# Mutations in a nanobody against a DUF664 domain-containing protein

The target is a DUF664 domain-containing protein from Actinomycetes: MPSLTTLGGTVKHLRWVEVGWFHQVLGAASGDNRRAHQRDSEFVVADHETGTSLGDDYRVACATSRTLAAGHVLDVALPHHRMGQVSLRWIYVHMIEETARHAGQLDILREQIDAAQA

The starting nanobody, numbered sequentially along its chain, is: EVQLVESGGGLVQPGGSLRLSCTASGMTSSDYIMGWYRQAPGNQRELAATINSKGSPIYADSVKGRFTISRDKNTVYLQMNSLKPEDTAVYYCHLRVYDDDDNYEAYWGQGTQVTVSS

Structure prediction before any mutation:
């Protein structure tokens, strides 16, 4: 099912982006040596992953982000390896834009499927 | 294996200067953020200064204008001028090494004591 595969992959990607900004950039000042990375480069849904599990993973990641963000002001200066400096405000705006872009892509795909079946 | 070798630090009178250095070895990528976080007794560890591999620095407000971070290959330097008693802390070298998927591994040095006292 193209719609279901695209939706699952999009949710997985949104979780990856959430972790990359809120958890890794914002949480980097936590003060331990533990490795903190995840790999998700291609929107690929694994055989064991379901719509429910991907949704739950995304919700958990967002809850973690809210906890990390609660300790910072919006204009905090955070180091970034490519951009140099970002703020928590910038991260929020970026995530809104990222989510809206992917929601728009899913809307376009649904319209194409509806048109083909008409 | 990534290793961090720290040097510098010590005891200095108010208004004095110190220079810290940290050399990283064993990095798997040239994409990194490196610098110092500091921890005073009874406080949480906080960013003092960092620089990314492109030369973009971040300073805490409390050290702007007095501290200068710079890099030469895998070594970063923190020049600390006009030192104040409130700069007294353990300074930990911190390294984040990024892969092509923007995941990172984080490393901490053993810490270098800086004491500013009359």
């Amino acid at each position: 099912m193209p719609s279901l595969t695209t939706l699952g992959g999009t949710v997985k990607h949104l979780r990856w982006v959430e972790v990359g900004w809120f958890h890794q950039v914002l949480g980097a000042a936590s003060g331990d040596n533990r490795r903190a990375h995840q790999r998700d480069s291609e929107f690929v849904v694994a055989d064991h992953e379901t719509g429910t599990s991907l949704g739950d993973d995304y919700r958990v990641a967002c809850a973690t982000s809210r906890t990390l963000a609660a300790g910072h002001v919006l204009d905090v200066a955070l180091p970034h390896h490519r951009m140099g400096q970002v703020s928590l405000r910038w991260i929020y705006v970026h995530m809104i834009e990222e989510t809206a872009r992917h929601a728009g892509q899913l809307d376009i795909l649904r319209e194409q499927i509806d048109a083909a079946q008409a | 294996e990534v290793q961090l070798v720290e040097s510098g630090g010590g005891l200095v009178q108010p208004g004095g200067s110190l220079r810290l250095s940290c050399t990283a070895s064993g990095m798997t990528s040239s994409d990194y953020i490196m610098g110092w976080y500091r921890q005073a007794p009874g406080n949480q560890r906080e960013l003092a200064a960092t620089i990314n591999s492109k030369g973009s620095p971040i300073y805490a407000d409390s050290v702007k204008g007095r501290f200068t971070i710079s890099r030469d290959k895998n070594t970063v330097y923190l020049q600390m001028n006009s030192l104040k008693p409130e700069d007294t802390a353990v300074y930990y070298c911190h390294l984040r090494v990024y892969d092509d998927d923007d995941n990172y591994e984080a490393y901490w040095g053993q810490g270098t004591q800086v004491t500013v006292s009359s």

All structures and binding effects described here are computed predictions, not laboratory measurements.

## D31→H/R96→W

The mutant D31→H/R96→W scores far below the starting design, which remains the template for mutation. In the template, CDR1 residue D31 hydrogen-bonds to target H81, and CDR3 residue R96 rests against target A28. The mutant cannot be placed reliably, so its contacts offer no explanation.

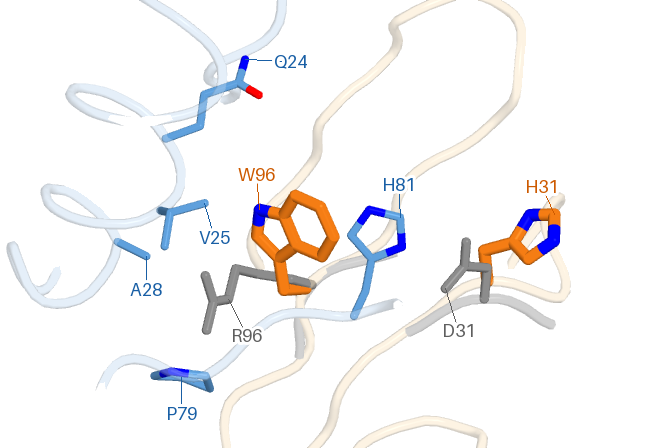
D31→H/R96→W is overlaid on the template's pose near target A28 and H81, with old side chains gray, new ones orange and target residues blue. Only one of the repeated predictions is pictured each time, with dashes for its possible hydrogen bonds; the text goes by what most predictions agree on, which may be fewer bonds.

## S56→Y/D101→N

Predicted affinity is higher with S56→Y/D101→N, which becomes the template. In CDR2, S56 only grazes target G84, whereas the larger tyrosine lies against G84 and Q85. In CDR3, N101 stays in contact with target R39 but gives up the salt bridge, which binder D102 takes over. Added packing with little electrostatic cost may explain the gain, although neither mutation is tested alone.

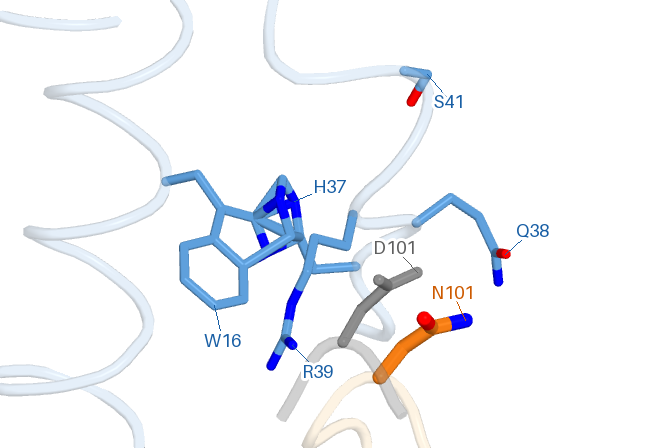
D101→N is shown beside target H37, Q38 and R39.

## K54→R/D102→R

K54→R/D102→R gives a poorer predicted binder than the template. Binder R54 gains a hydrogen bond to the backbone of target R82. Replacing D102, however, removes salt bridges to target R39 and R82 and a hydrogen bond to H81, and brings a positive charge close to R39. The charge reversal probably outweighs the new contact.

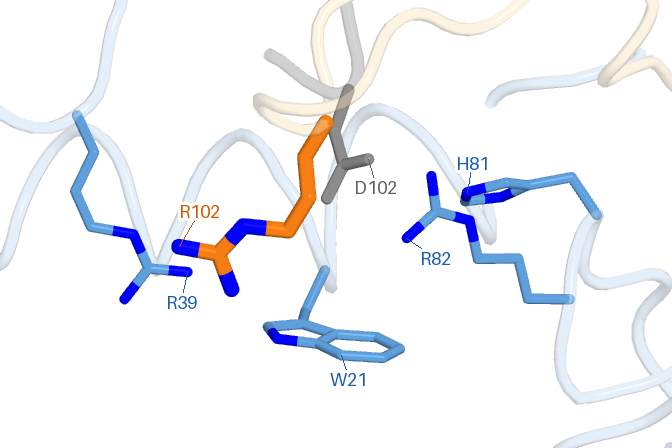
D102→R is shown with target R39, H81 and R82.

## Y56→P/Y98→A

By the model, Y56→P/Y98→A is less likely to bind than the template. Proline loses the tyrosine's packing against target G84 and Q85, while A98 in CDR3 still touches target H81. The nanobody shifts, and its framework residues Y37 and L47 leave target A29 and P79. The loss of either aromatic ring could be responsible.

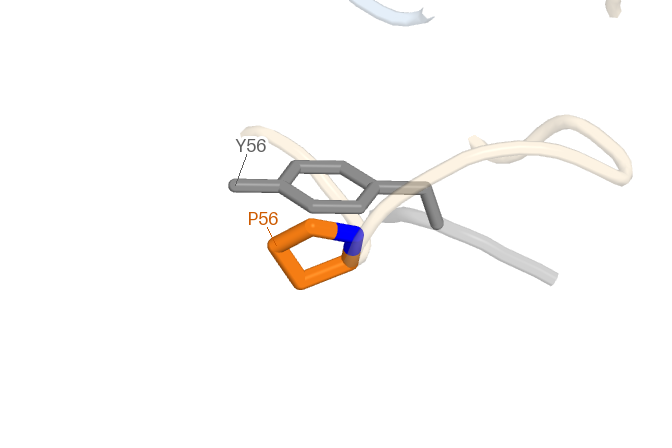
Y56→P is shown with the template overlaid on the mutant's pose.

## Y98→K

Y98→K alone is expected to reduce affinity sharply. The template's tyrosine packs against target H81, and with lysine no dependable binding arrangement emerges. A flexible, charged chain is plausibly a poor substitute for a flat ring beside histidine, especially with target R82 next in the sequence.

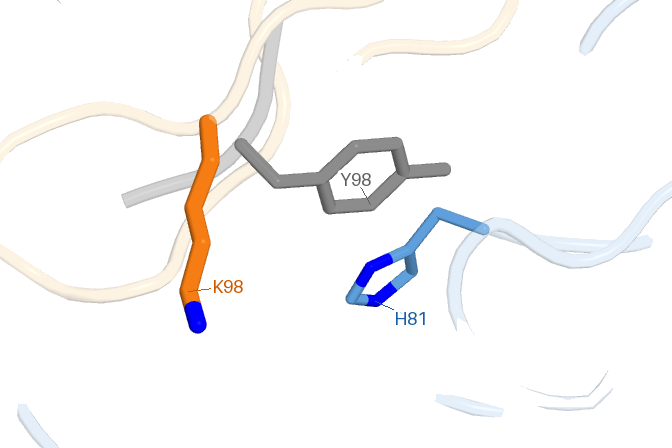
Y98→K is overlaid on the template's pose beside target H81.

## N52→H/N101→S

N52→H/N101→S scores below the template. In CDR2, N52 hydrogen-bonds to the backbone of target H80 and H81, and histidine keeps only the bond to H81. The shorter S101 loses contact with target R39, and binder D31 also parts from target H81. The compact amide may fit this loop better than a ring, but the two mutations cannot be separated.

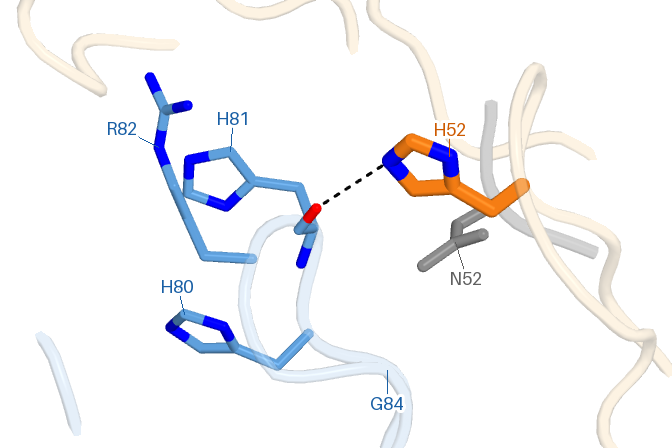
N52→H is shown against target H80, H81 and R82.

## Y32→L/Y98→L

With Y32→L/Y98→L, predicted affinity is much lower than the template's. Both tyrosines lie by target H81, Y98 packing against it and Y32 only brushing it. The mutant's placement is too uncertain to assign contacts, but the result suggests that hydrophobicity alone cannot replace this pair of rings.

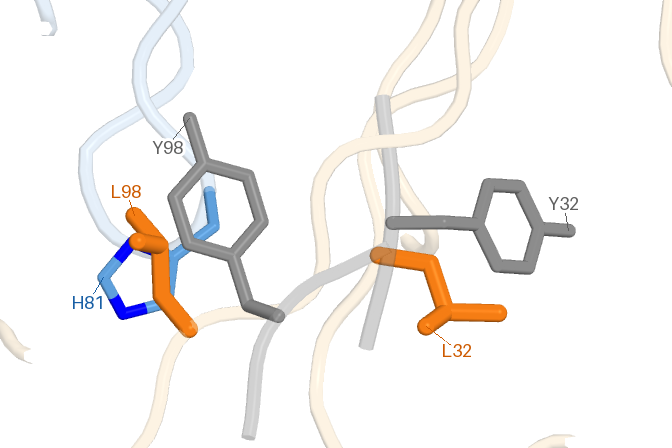
Y32→L/Y98→L is shown around target H81.

## I33→V/N101→D

I33→V/N101→D is a poorer predicted binder than the template. In CDR1, valine retains isoleucine's contacts with target P79, H80 and H81, while the restored D101 scarcely reaches target R39. Binder D31 loses its hydrogen bond to target H81, and binder R96 leaves target A28. The smaller valine may subtly alter how the nanobody sits.

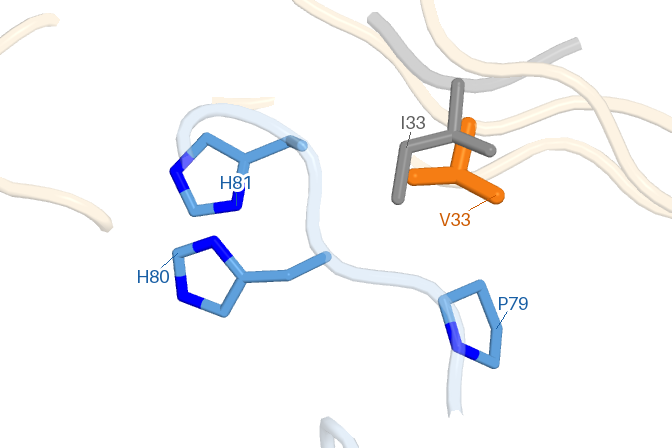
I33→V is shown against target P79, H80 and H81.

## I58→T

The single mutation I58→T is expected to enhance affinity and is carried into the template. In CDR2, threonine preserves the contacts with target A77, P79 and Q85 and adds L78, although binder L47 and N52 lose some packing. Branched like isoleucine but smaller and polar, it may better suit a loop that mixes nonpolar side chains with a glutamine.

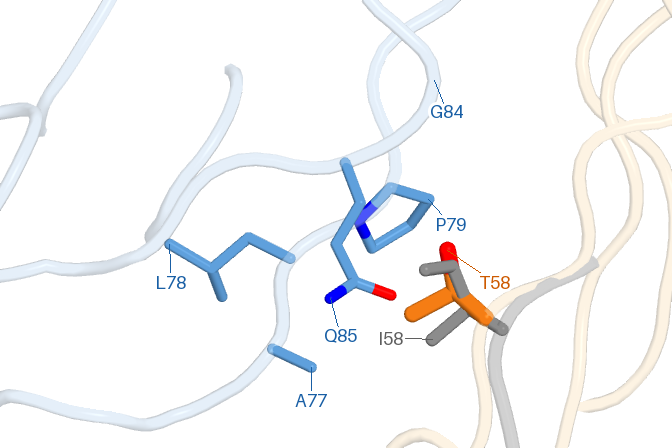
I58→T is shown with target A77, L78, P79 and Q85.

## D31→Y/T58→S

D31→Y/T58→S scores far below the new template. Y31 packs against target H81 and R82 but lacks aspartate's hydrogen bond to H81. S58, without threonine's methyl group, touches only target P79. The nanobody moves, and its I33 separates from target P79 and H80, suggesting that one or both original residues help position it.

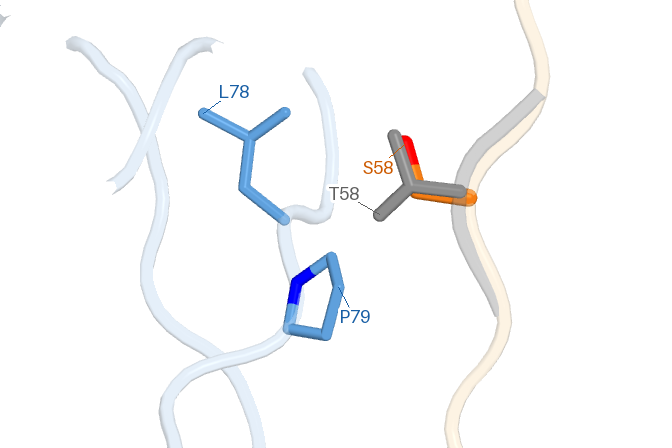
T58→S is shown near target L78 and P79, with the template overlaid on the mutant's pose.

## N52→L/D102→L

The model finds N52→L/D102→L much less likely to bind than the template and yields no trustworthy complex. Leucine's side chain can reproduce neither the hydrogen bonds from binder N52 to the target backbone nor the polar links from binder D102 to target H81 and R82. Their loss is a likely cause.

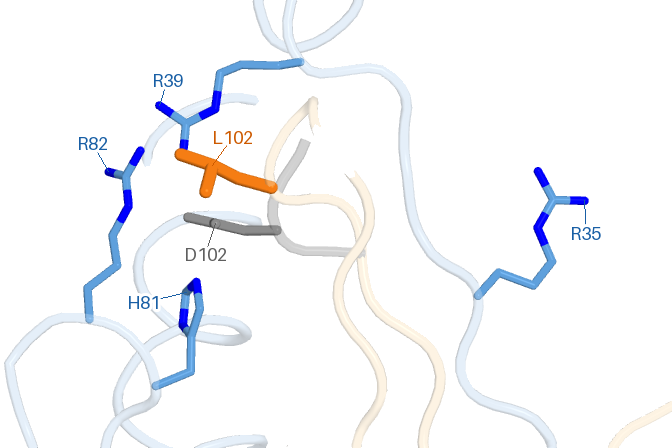
D102→L is shown among target R35, R39, H81 and R82.

## Y98→T/N101→D

Predicted affinity is lower for Y98→T/N101→D than for the template. T98 still contacts target H81 and D101 rests against target R39, so the local contacts explain little. Elsewhere, binder D31 and K54 lose hydrogen bonds to target H81 and the R82 backbone, respectively, which new framework packing apparently does not offset.

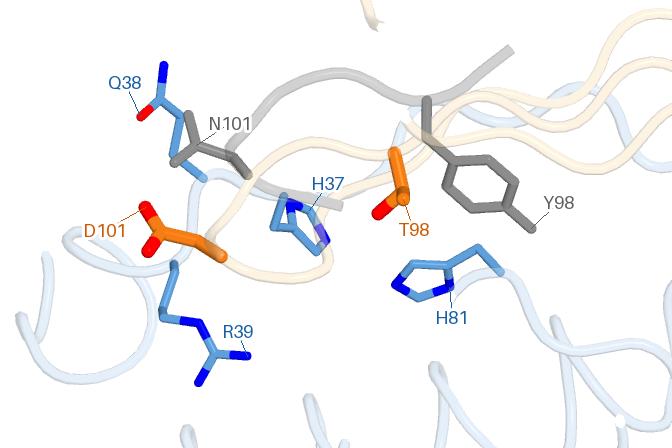
Y98→T/N101→D is shown with target H37, R39 and H81.

## P57→L/E105→M

P57→L/E105→M is a better predicted binder and becomes the template. In CDR2, P57 hardly meets target Q85, whereas L57 hydrogen-bonds to it through the binder's backbone, possibly because replacing proline frees a backbone NH. In CDR3, M105 gives up a salt bridge with target R34 but still packs against it, as a long nonpolar chain can along arginine. Either mutation may supply the gain.

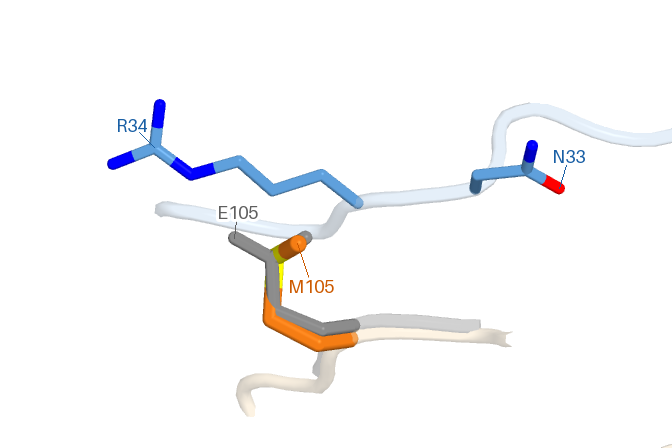
E105→M is shown beside target N33 and R34.

## I33→V/T58→S

I33→V/T58→S is expected to reduce affinity greatly relative to this template. Each mutation removes a carbon: V33 loses target P79, and S58 loses target A77 while keeping the hydrogen bond that T58 now makes to target Q85. Binder D102, N103 and Y104 also lose contacts, so a snug fit here may help hold CDR3 in place.

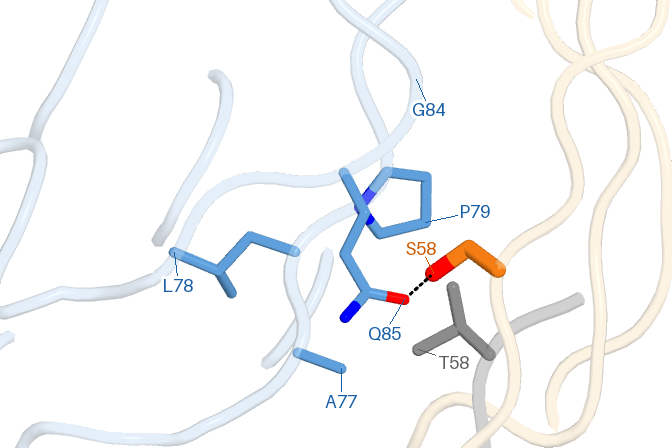
T58→S is shown with target A77, P79 and Q85.

## Y104→K

On its own, Y104→K scores far below the template. This CDR3 tyrosine packs against target Q24, N33, R34 and R35, hydrogen-bonds to the D32 backbone and pairs its own backbone with that of R35. Lysine merely skims target Q24, G27 and S30. It probably lacks the breadth to cover this surface, and its charge may be unwelcome near the arginines.

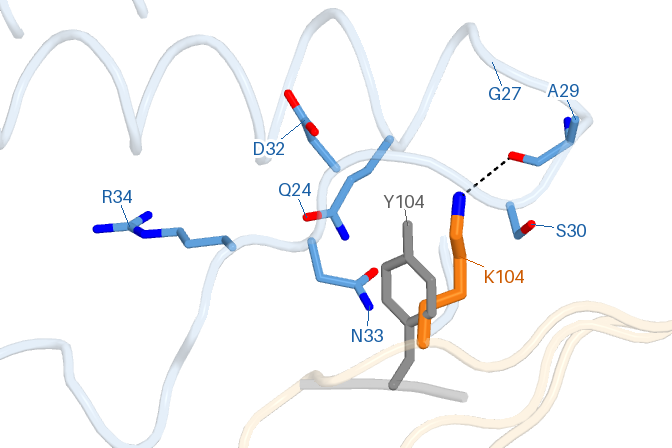
Y104→K is shown with target Q24, D32, N33 and R34.

## I33→V/Y98→W

I33→V/Y98→W makes a much poorer predicted binder than the template. V33 keeps the contacts with target P79, H80 and H81, while W98 packs against target H81 and adds a hydrogen bond to Q24. However, binder D31 and D102 both lose their hydrogen bonds to target H81. The bulkier ring may displace these partners, though valine could contribute.

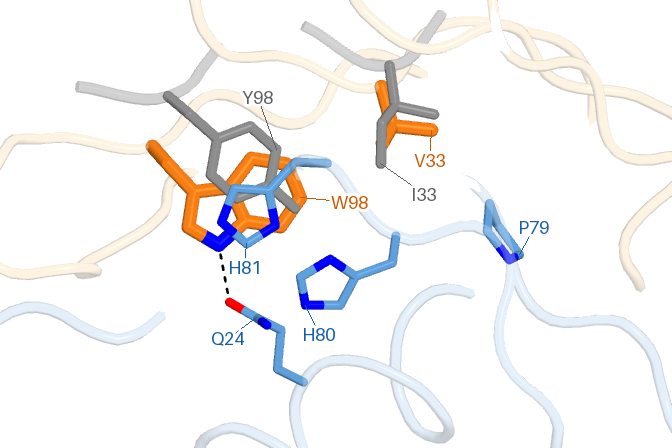
I33→V/Y98→W is shown with target Q24, P79, H80 and H81.

## I33→V/Y104→F

For I33→V/Y104→F, predicted affinity is far lower than the template's. V33 preserves its contacts, but F104 retains only target Q24 and loses the stretch from D32 to R35. This suggests that the tyrosine hydroxyl helps seat CDR3, although the accompanying valine prevents a firm assignment.

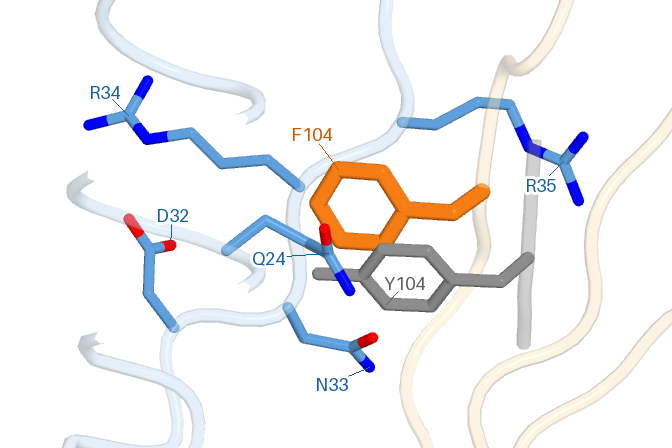
Y104→F is shown with target Q24, D32, N33, R34 and R35.

## S56→Y/P57→L/I58→T/D101→N/E105→M

The best design carries these five mutations, has a confidently modelled interface and is a far better predicted binder than the starting nanobody.

Its sequence is: EVQLVESGGGLVQPGGSLRLSCTASGMTSSDYIMGWYRQAPGNQRELAATINSKGYLTYADSVKGRFTISRDKNTVYLQMNSLKPEDTAVYYCHLRVYDDNDNYMAYWGQGTQVTVSS

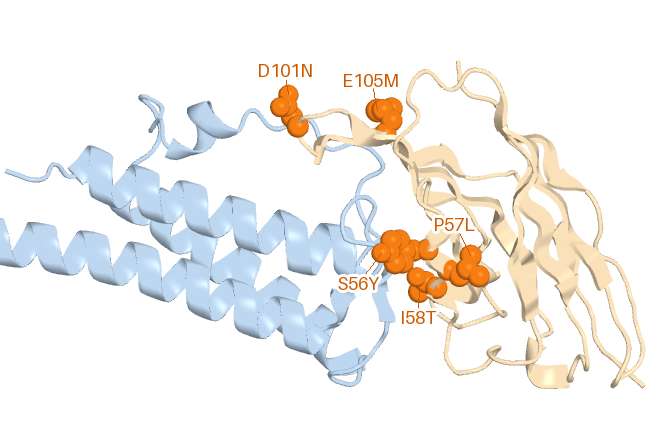
The whole complex shows the target in pale blue and the nanobody in pale orange, with mutated side chains as orange spheres.

The predictions favor a binder that holds two target loops. Around target P79 to H81, they favor hydrogen bonding from binder D31 and N52 and packing from I33 and Y98. Along target A77, G84 and Q85, they favor an aromatic residue at binder position 56, an available backbone at 57 and a small, branched, polar threonine at 58. On the loop around target D32 to H37, binder Y104 supplies a broad ring and hydrogen bonds, supported by N103 and M105. An acidic binder residue at 102 links the two regions through target R39 and R82, while 101 and 105 can be neutral.

The clearest mutations to avoid are lysine at binder positions 98 and 104. With less certainty, because the evidence comes from paired mutations, the predictions also disfavor shortening I33 or T58, replacing the polar D31, N52 or D102, and exchanging Y98 or Y104 even for another aromatic residue.